Review of antibody Fv variants against ribosomal RNA small subunit methyltransferase G

The Fv covered a patch of bacterial ribosomal RNA small subunit methyltransferase G made up of strands with accessible backbone, parts of nearby helices, and a loop presenting proline, leucine and tyrosine. All structures here were modeled, and every effect on binding is a prediction, not a measurement.

Target sequence: MREVVRQAALTATLRRAQVLGYIGTGDIGKYIHHAQAHLQAARPTPNSKWCDLGSGGGLPGLLVALERPDLELTLIDRSVARAKFLENALREIGAAENVEVVTGDASEVAHNPLYRARYDGVFSRSFGPPSATVECAVALLSRGGRLVVSEPPEPSEERWPSGPLGALGFEKLTVVEGPPRFVTMSLANFPESGVPRKWARIRKKPLF

Starting design: VH: QVQLQESGPGLVKPSQTLSLTCSFSGFSFTTGNHIIGWIRQPSGKGLEWLAYIFGDGPTYYNPSLKSRLTISKDTSKNQVSLKITSVTAADTAVYFCARVRSGYLVYWGQGTLVTVSS VL: DIQMTQSTSSLSASVGDRVTITCRASQRISGSLAWYQQKPGKAVKLLIYYASSLQSGVPSRFSGSGSGTDYTLTISSLQQEDFATYFCQQTYSEPPTFGQGTKLEIK

A model of the two together, with the target as the first chain:
């Protein structure tokens, strides 16, 4: 009754996310597999605190909440509608107790002392360009915390330049080969207090 | 059922230390997702935030009062305490504890009145 | 610090009236605002979070709106039990700050 019932609830929830347009129209099984691989790439330590940055229709966040109820998880999304969907989804899959949903712009949330520098890890999938993703995520991480980003299958160009990443305080960039493919990096030094910049500036003058 | 209840001395003399206790039930206060805060309300005035404490230990204080405030927890007793040193008449207020969730004060105690008077 | 101003300290209204309470922030807070209800002898109650989201268990006659610096709490049809003081609070930046409160008195 346990795993089968919860997995069925997750599948039903993700189908509703598709109908609402919060996730793509592809195969739900592939989305679940991708989220499982994301969790495996992250390898969260027991009882650690993780954030799903720009959670959207709830991937990987809902899967992570279901499979790792020991994690202290925060789902961040700027959309009121998506945030309400996530709250309902967490209740439906039985994972609401240790998961928070925070509505807000990640570049603003990361300046709130309730969230700044509090996370052992950050998941990111389809949040935005690499530069926007790292700028918003870096401020959420504690020292030694890890950013784990979903990557496209095609590697073609330099997406993760070591210079700008080092200037933000990141180190130990690692590729988890796929499919699906991920990039991980660890926070060695805290960024300047003005990071992340306001969203408009991140968009107009990306760090890289 | 999350419940919180404040207790305090009722009356404190100027220059002494005010000690308050928040007793809670309905959740374990051992993780970083659990946050308890203290808020006060002087008579006929607005609410003022004093401090937060996380279940895993970190503390935050109102900068205007930081030098006089200490928040602490006793996990085995399900209690959070607040101390305010060197009190004056300006510290006369109703004191509330509340549990924070998603950045908002979702569950409040009923408050306890503390009067600072000679 | 972000100052929250509730320009009206007291309002009088009758049961059934539509009531609007306003709150202004000294700078943009991007919707990071809550509304609370305080009744004598009772625990304070969260009504609205993130400017417009209704807290579980709160009657649907309560609603919140606004953006930027200007926010409102609306009670669509005032009930006897709505006699209370209402506070707004910003959570956009530290320290979190509250408005002075608006006391709603029933005629």
């Amino acid at each position: 009754m346990r795993e089968v019932v919860r997995q069925a609830a997750l599948t039903a929830t993700l189908r509703r996310a598709q109908v609402l347009g919060y996730i793509g129209t592809g195969d739900i099984g592939k989305y679940i597999h991708h989220a499982q691989a994301h969790l495996q790439a992250a390898r969260p330590t027991p009882n650690s605190k993780w954030c799903d940055l720009g959670s959207g229709g709830g991937l990987p966040g809902l899967l992570v909440a279901l499979e790792r109820p020991d994690l202290e998880l925060t789902l961040i999304d700027r959309s009121v509608a998506r945030a309400k969907f996530l709250e309902n989804a967490l209740r439906e899959i039985g994972a609401a107790e240790n998961v928070e949903v925070v509505t807000g712009d990640a570049s603003e949330v990361a300046h709130n002392p309730l969230y700044r520098a509090r996370y052992d890890g950050v998941f990111s999938r389809s949040f935005g360009p690499p530069s926007a993703t790292v700028e918003c995520a870096v401020a959420l991480l504690s020292r030694g915390g890890r950013l784990v980003v979903s990557e496209p299958p095609e590697p073609s160009e330099e997406r993760w330049p070591s210079g700008p990443l080092g200037a933000l305080g990141f180190e130990k960039l690692t590729v988890v080969e796929g499919p699906p493919r991920f990039v991980t990096m660890s926070l060695a030094n805290f960024p300047e207090s003005g990071v992340p910049r306001k969203w408009a500036r991140i968009r107009k003058k990306p760090l890289f | 059922q999350v419940q919180l209840q404040e207790s305090g001395p009722g009356l404190v003399k100027p220059s002494q230390t005010l000690s308050l206790t928040c007793s809670f039930s309905g959740f374990s206060f051992t993780t970083g997702n659990h946050i308890i805060g203290w808020i006060r309300q002087p008579s006929g005035k607005g609410l003022e935030w004093l401090a937060y404490i996380f279940g895993d230990g970190p503390t935050y204080y109102n900068p205007s009062l930081k030098s006089r405030l200490t928040i602490s927890k006793d996990t085995s007793k399900n209690q959070v305490s607040l101390k305010i040193t060197s009190v004056t008449a300006a510290d006369t207020a109703v004191y509330f504890c509340a549990r924070v969730r998603s950045g908002y004060l979702v569950y409040w105690g009923q408050g306890t009145l503390v009067t600072v008077s000679s | 610090d972000i100052q929250m101003t509730q320009s009206t300290s007291s309002l009088s209204a009758s049961v059934g009236d539509r009531v609007t309470i306003t709150c202004r922030a000294s700078q943009r807070i991007s919707g990071s605002l809550a509304w609370y209800q305080q009744k004598p002898g009772k625990a304070v109650k969260l009504l609205i979070y993130y400017a417009s989201s209704l807290q579980s268990g709160v009657p649907s006659r309560f609603s919140g709106s606004g953006s930027g610096t200007d926010y409102t709490l609306t009670i669509s049809s005032l009930q006897q039990e709505d006699f209370a003081t209402y506070f707004c609070q910003q959570t956009y930046s530290e320290p979190p700050t509250f408005g002075q409160g608006t006391k709603l008195e029933i005629k």

Numbering runs sequentially along each chain, and binder residues are marked VH or VL. At the start, CDR-H3 hydrogen-bonded to the backbone around target Val99, CDR-H2 lay against target Pro113, Leu114 and Arg118, and VL reached target Lys84, Glu87 and Glu108. Each round was built on, and compared with, the template, meaning the best design up to that point.

Round 1. VH Pro58→Glu reduced predicted binding. The proline in CDR-H2 had only grazed target Arg118, and although glutamate could in principle pair with arginine, the variant could not be placed reliably. Proline's rigidity may have helped shape the loop, since so light a contact hardly explained the loss.

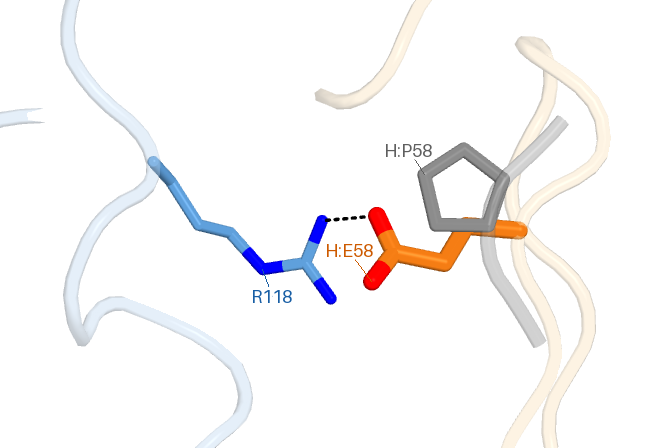
VH Pro58→Glu beside target Arg118, with the old side chain in gray, the new one in orange and the target in blue. In every panel, a dashed line is a polar contact in that particular model; a bond that most other predictions lack is treated as absent in the text.

Round 2. VH Phe54→Leu with VL Ser30→Gly left predicted binding essentially unchanged, and the template was kept. Leucine only brushed target Leu114 and Arg118, where the ring had packed, and glycine gave up serine's hydrogen bond to target Glu108. A backbone hydrogen bond from VH Asn33 to target Glu72 also disappeared. New packing of VH Ile35 and VH Tyr60 against target Leu114 may have offset these losses.

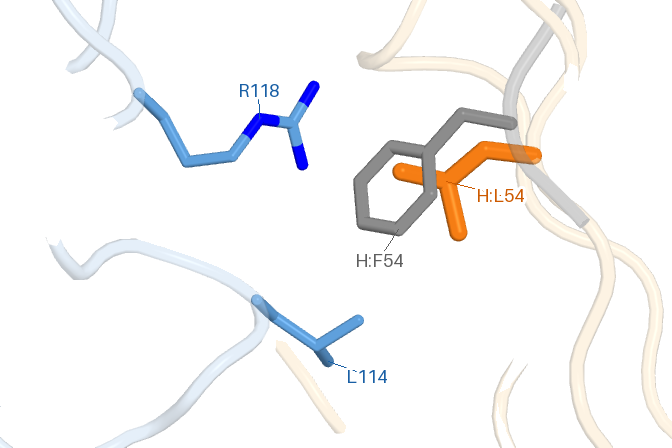
VH Phe54→Leu with target Leu114 and Arg118.

Round 3. VH Tyr52→Asn and VH Phe54→Met together came out far behind in the prediction. Both rings had rested on target Leu114, and without them no dependable binding arrangement emerged. Position 54 had accepted leucine in round 2, which cast suspicion on the loss of the tyrosine, but the two changes were not separated.

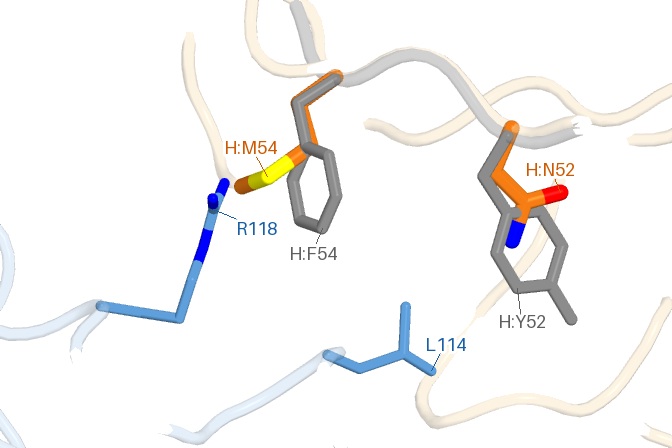
VH Tyr52→Asn and VH Phe54→Met, overlaid on the template's pose, with target Leu114 and Arg118.

Round 4. With VH Gly103→Gln and VL Ser53→Asn, predicted binding was reduced. The glycine backbone had hydrogen-bonded to target Tyr115, while the serine had scarcely reached target Val80. The variant's placement was uncertain. A glutamine side chain may have crowded CDR-H3 against the target, though the VL change could also have contributed.

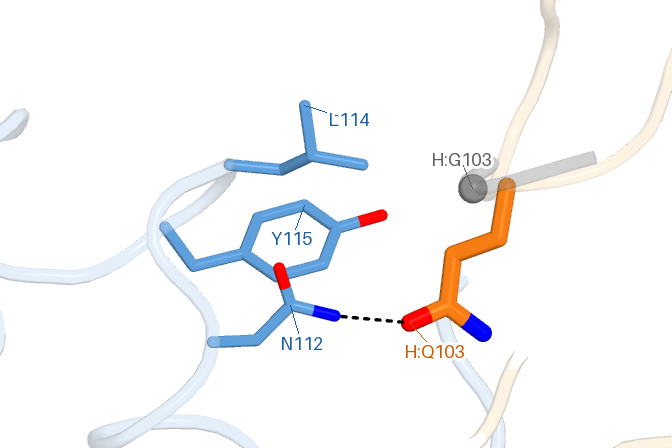
VH Gly103→Gln near target Asn112, Leu114 and Tyr115.

Round 5. Pairing VH Pro58→Trp with VH Val100→Phe greatly reduced predicted binding. The original residues had made only glancing contact, with target Arg118 and Leu114 respectively, and the variant gave no trustworthy complex. Large rings at either site may have distorted the loops that carried the neighboring contacts.

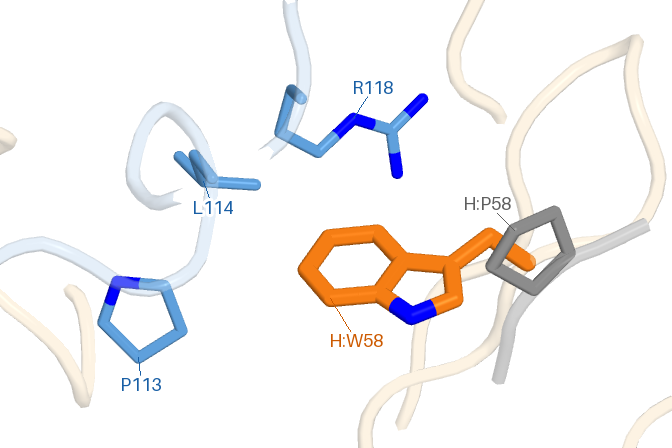
VH Pro58→Trp near target Pro113, Leu114 and Arg118.

Round 6. VL Tyr92→Leu came out ahead in the prediction and entered the template. Leucine in CDR-L3 lay against target Glu108 as tyrosine had, and VH Ile35 gained packing with target Leu114. The smaller side chain may have let the Fv settle more snugly, although the local contact itself showed no clear advantage.

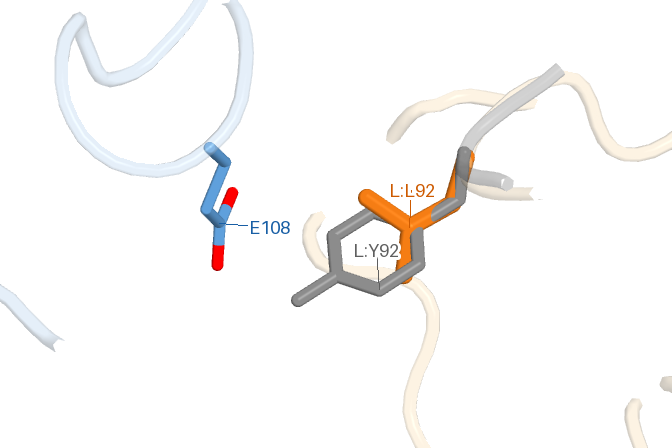
VL Tyr92→Leu beside target Glu108.

Round 7. Predicted binding was sharply reduced by VH Gly103→Asp. Where the glycine backbone had bonded to target Tyr115, aspartate yielded no reliable fit. Together with round 4, this suggested that the turn needed glycine's small size or backbone freedom, with the added charge perhaps a further cost.

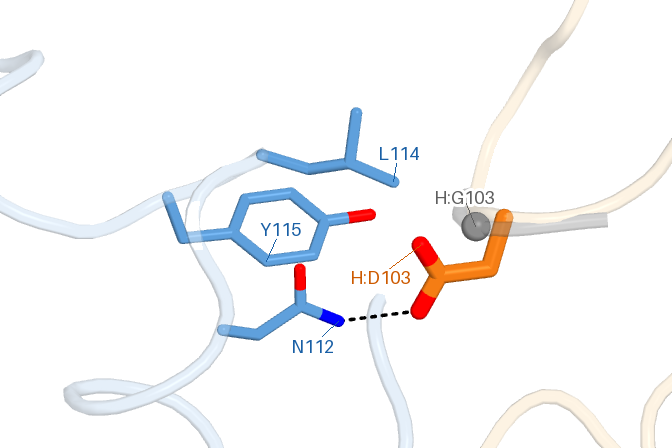
VH Gly103→Asp near target Asn112, Leu114 and Tyr115.

Round 8. VH Val100→Ala fell far behind in the prediction. Valine's marginal contact with target Leu114 did not account for this, and the alanine variant had no well-defined placement. As the phenylalanine variant of round 5 had also fared poorly, valine may have been the size needed to support CDR-H3.

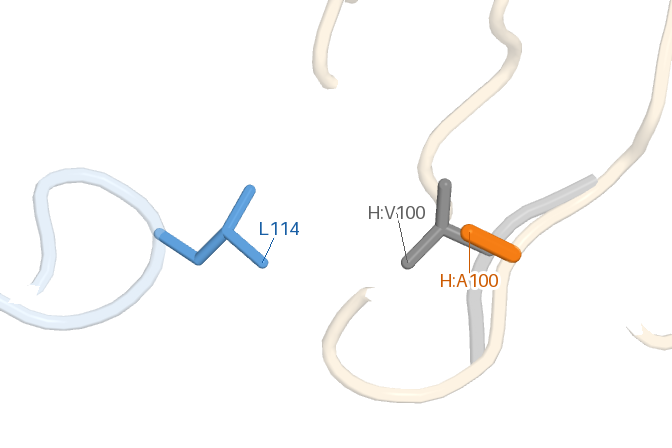
VH Val100→Ala, overlaid on the template's pose, with target Leu114.

Round 9. The combination of VH Arg101→Asn and VH Ser102→Leu strongly reduced predicted binding. Arginine had hydrogen-bonded to the backbone of target Ala96 and Val99, and serine to that of target Val101, with its own backbone bonding to target Glu100. The variant could not be positioned with confidence. Asparagine probably lacked the reach, and a leucine side chain cannot hydrogen-bond, but their shares of the loss were unresolved.

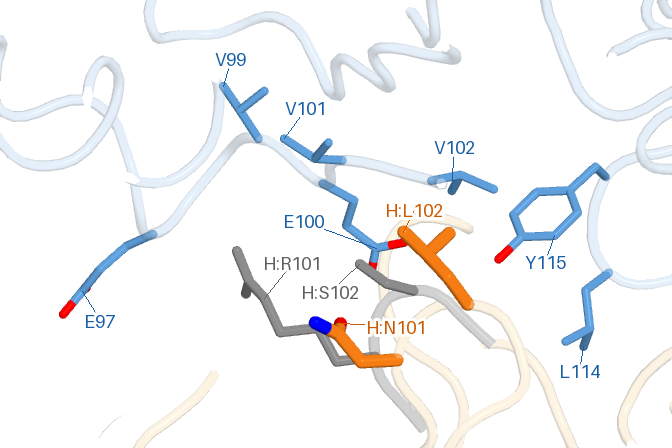
VH Arg101→Asn and VH Ser102→Leu, overlaid on the template's pose, with target residues including Val99, Glu100 and Val101.

Round 10. VL Glu94→Leu improved predicted binding and was carried forward. Both side chains sat against target Pro113, whose nonpolar ring plausibly suited leucine better than a carboxylate. VL Leu92 also gained a backbone hydrogen bond to target Asn112. The improvement came despite lost packing between VL Leu92 and target Glu108, VH Ile35 and target Leu114, and VH Arg101 and target Glu100.

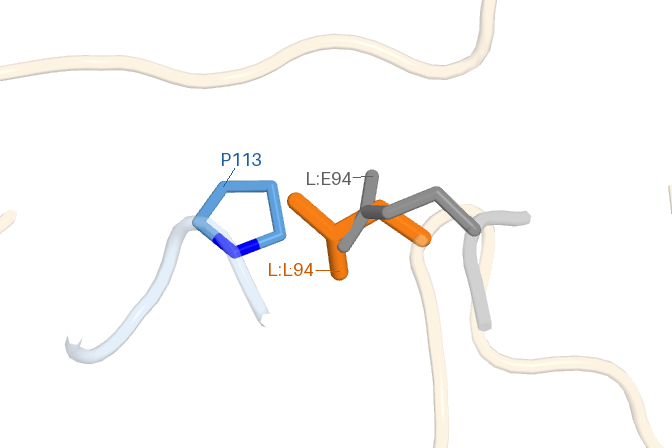
VL Glu94→Leu beside target Pro113.

Round 11. The prediction put VL Leu54→Tyr behind the template. This CDR-L2 position kept its backbone hydrogen bond to target Lys84 with either side chain, so the contacts left the result unexplained. The larger ring may have fitted less well within VL itself.

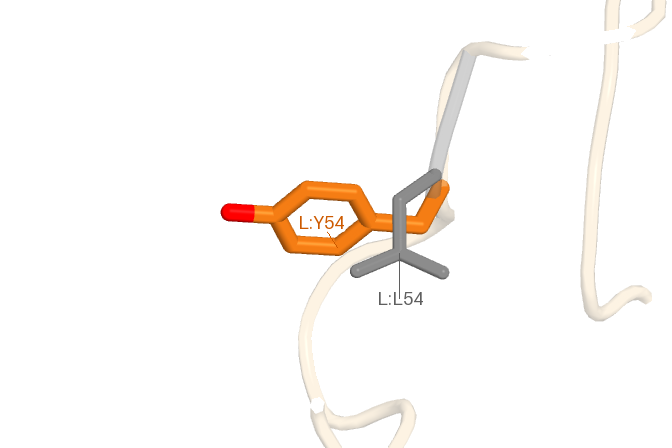
VL Leu54→Tyr, with no target residue near enough to be drawn.

Round 12. VH Arg101→Leu caused a large reduction in predicted binding. Leucine had no side-chain donors to replace arginine's hydrogen bonds to the backbone of target Ala96 and Val99, and no convincing complex was obtained. This single change, consistent with round 9, pointed to a need for a long hydrogen-bond donor here.

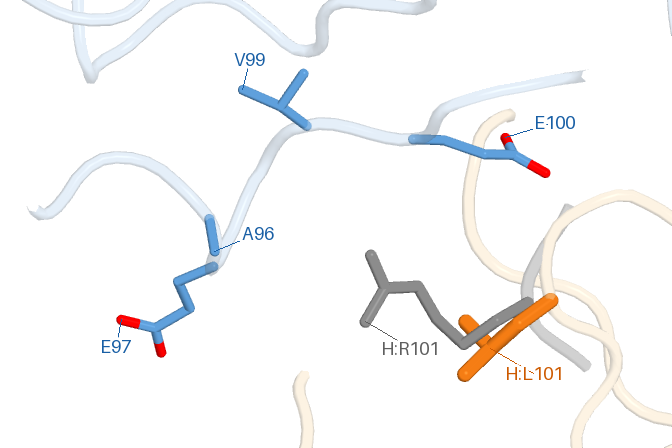
VH Arg101→Leu with target Ala96, Glu97, Val99 and Glu100.

Round 13. VH Arg99→Tyr came out far behind in the prediction. Arginine had formed a salt bridge with target Glu97, whereas tyrosine found no lasting contact. Backbone hydrogen bonds from VH Ser102 and VH Gly103 to target Tyr115, and from VL Leu54 to target Lys84, were also lost. The charge pair may therefore have helped hold the wider interface in register.

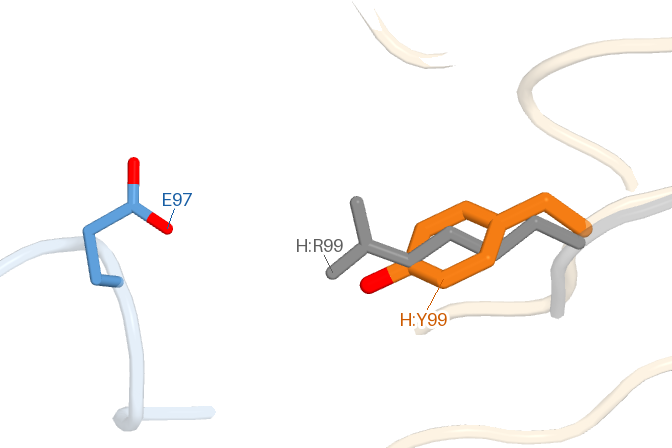
VH Arg99→Tyr beside target Glu97.

Round 14. With VH Asn33→Leu and VL Ser32→Asn, predicted binding was greatly improved, and both joined the template. VH Asn33 had packed only against target Glu72, while leucine also reached target Asn98 and Glu100. VL Asn32 lightly touched target Thr103 and Glu108, where serine had made no consistent contact. VH Ile35 and VL Leu92 regained their packing, and VH Arg101 lost its bond to target Ala96. Leucine's broader cover of the carbon portions of polar side chains was a plausible cause, but neither change was tested alone.

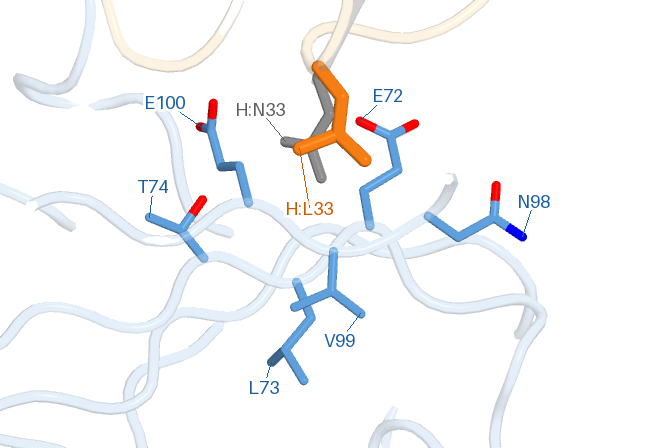
VH Asn33→Leu with target residues including Glu72, Asn98 and Glu100.

The best design carried VH Asn33→Leu, VL Ser32→Asn, VL Tyr92→Leu and VL Glu94→Leu. It came out far ahead of the start in the prediction, with a confidently modeled interface.

Final design: VH: QVQLQESGPGLVKPSQTLSLTCSFSGFSFTTGLHIIGWIRQPSGKGLEWLAYIFGDGPTYYNPSLKSRLTISKDTSKNQVSLKITSVTAADTAVYFCARVRSGYLVYWGQGTLVTVSS VL: DIQMTQSTSSLSASVGDRVTITCRASQRISGNLAWYQQKPGKAVKLLIYYASSLQSGVPSRFSGSGSGTDYTLTISSLQQEDFATYFCQQTLSLPPTFGQGTKLEIK

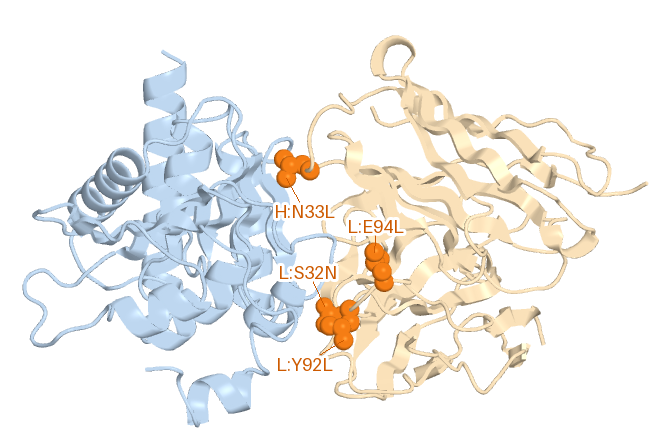
The whole final complex, with the target in pale blue, the binder in pale orange and side chains that differ from the start as orange spheres.

The predictions favored a polar CDR-H3 flanked by nonpolar packing. In that loop, they called for VH Arg99 to pair with target Glu97, VH Arg101 and Ser102 to hydrogen-bond along target Val99 to Val101, and VH Val100 and Gly103, probably to preserve the loop's shape. Around target Pro113 and Leu114, they favored VL Leu94 and an aromatic CDR-H2 including VH Tyr52, although VH Phe54 could become leucine in one paired change. Leucine was also preferred at VL position 92, against target Glu108, and, together with VL Asn32, at VH position 33, against target Glu72. On these predictions, the changes to avoid were removing either CDR-H3 arginine, giving VH Gly103 a polar side chain, resizing VH Val100, replacing VH Pro58, enlarging VL Leu54, and taking both CDR-H2 rings off target Leu114.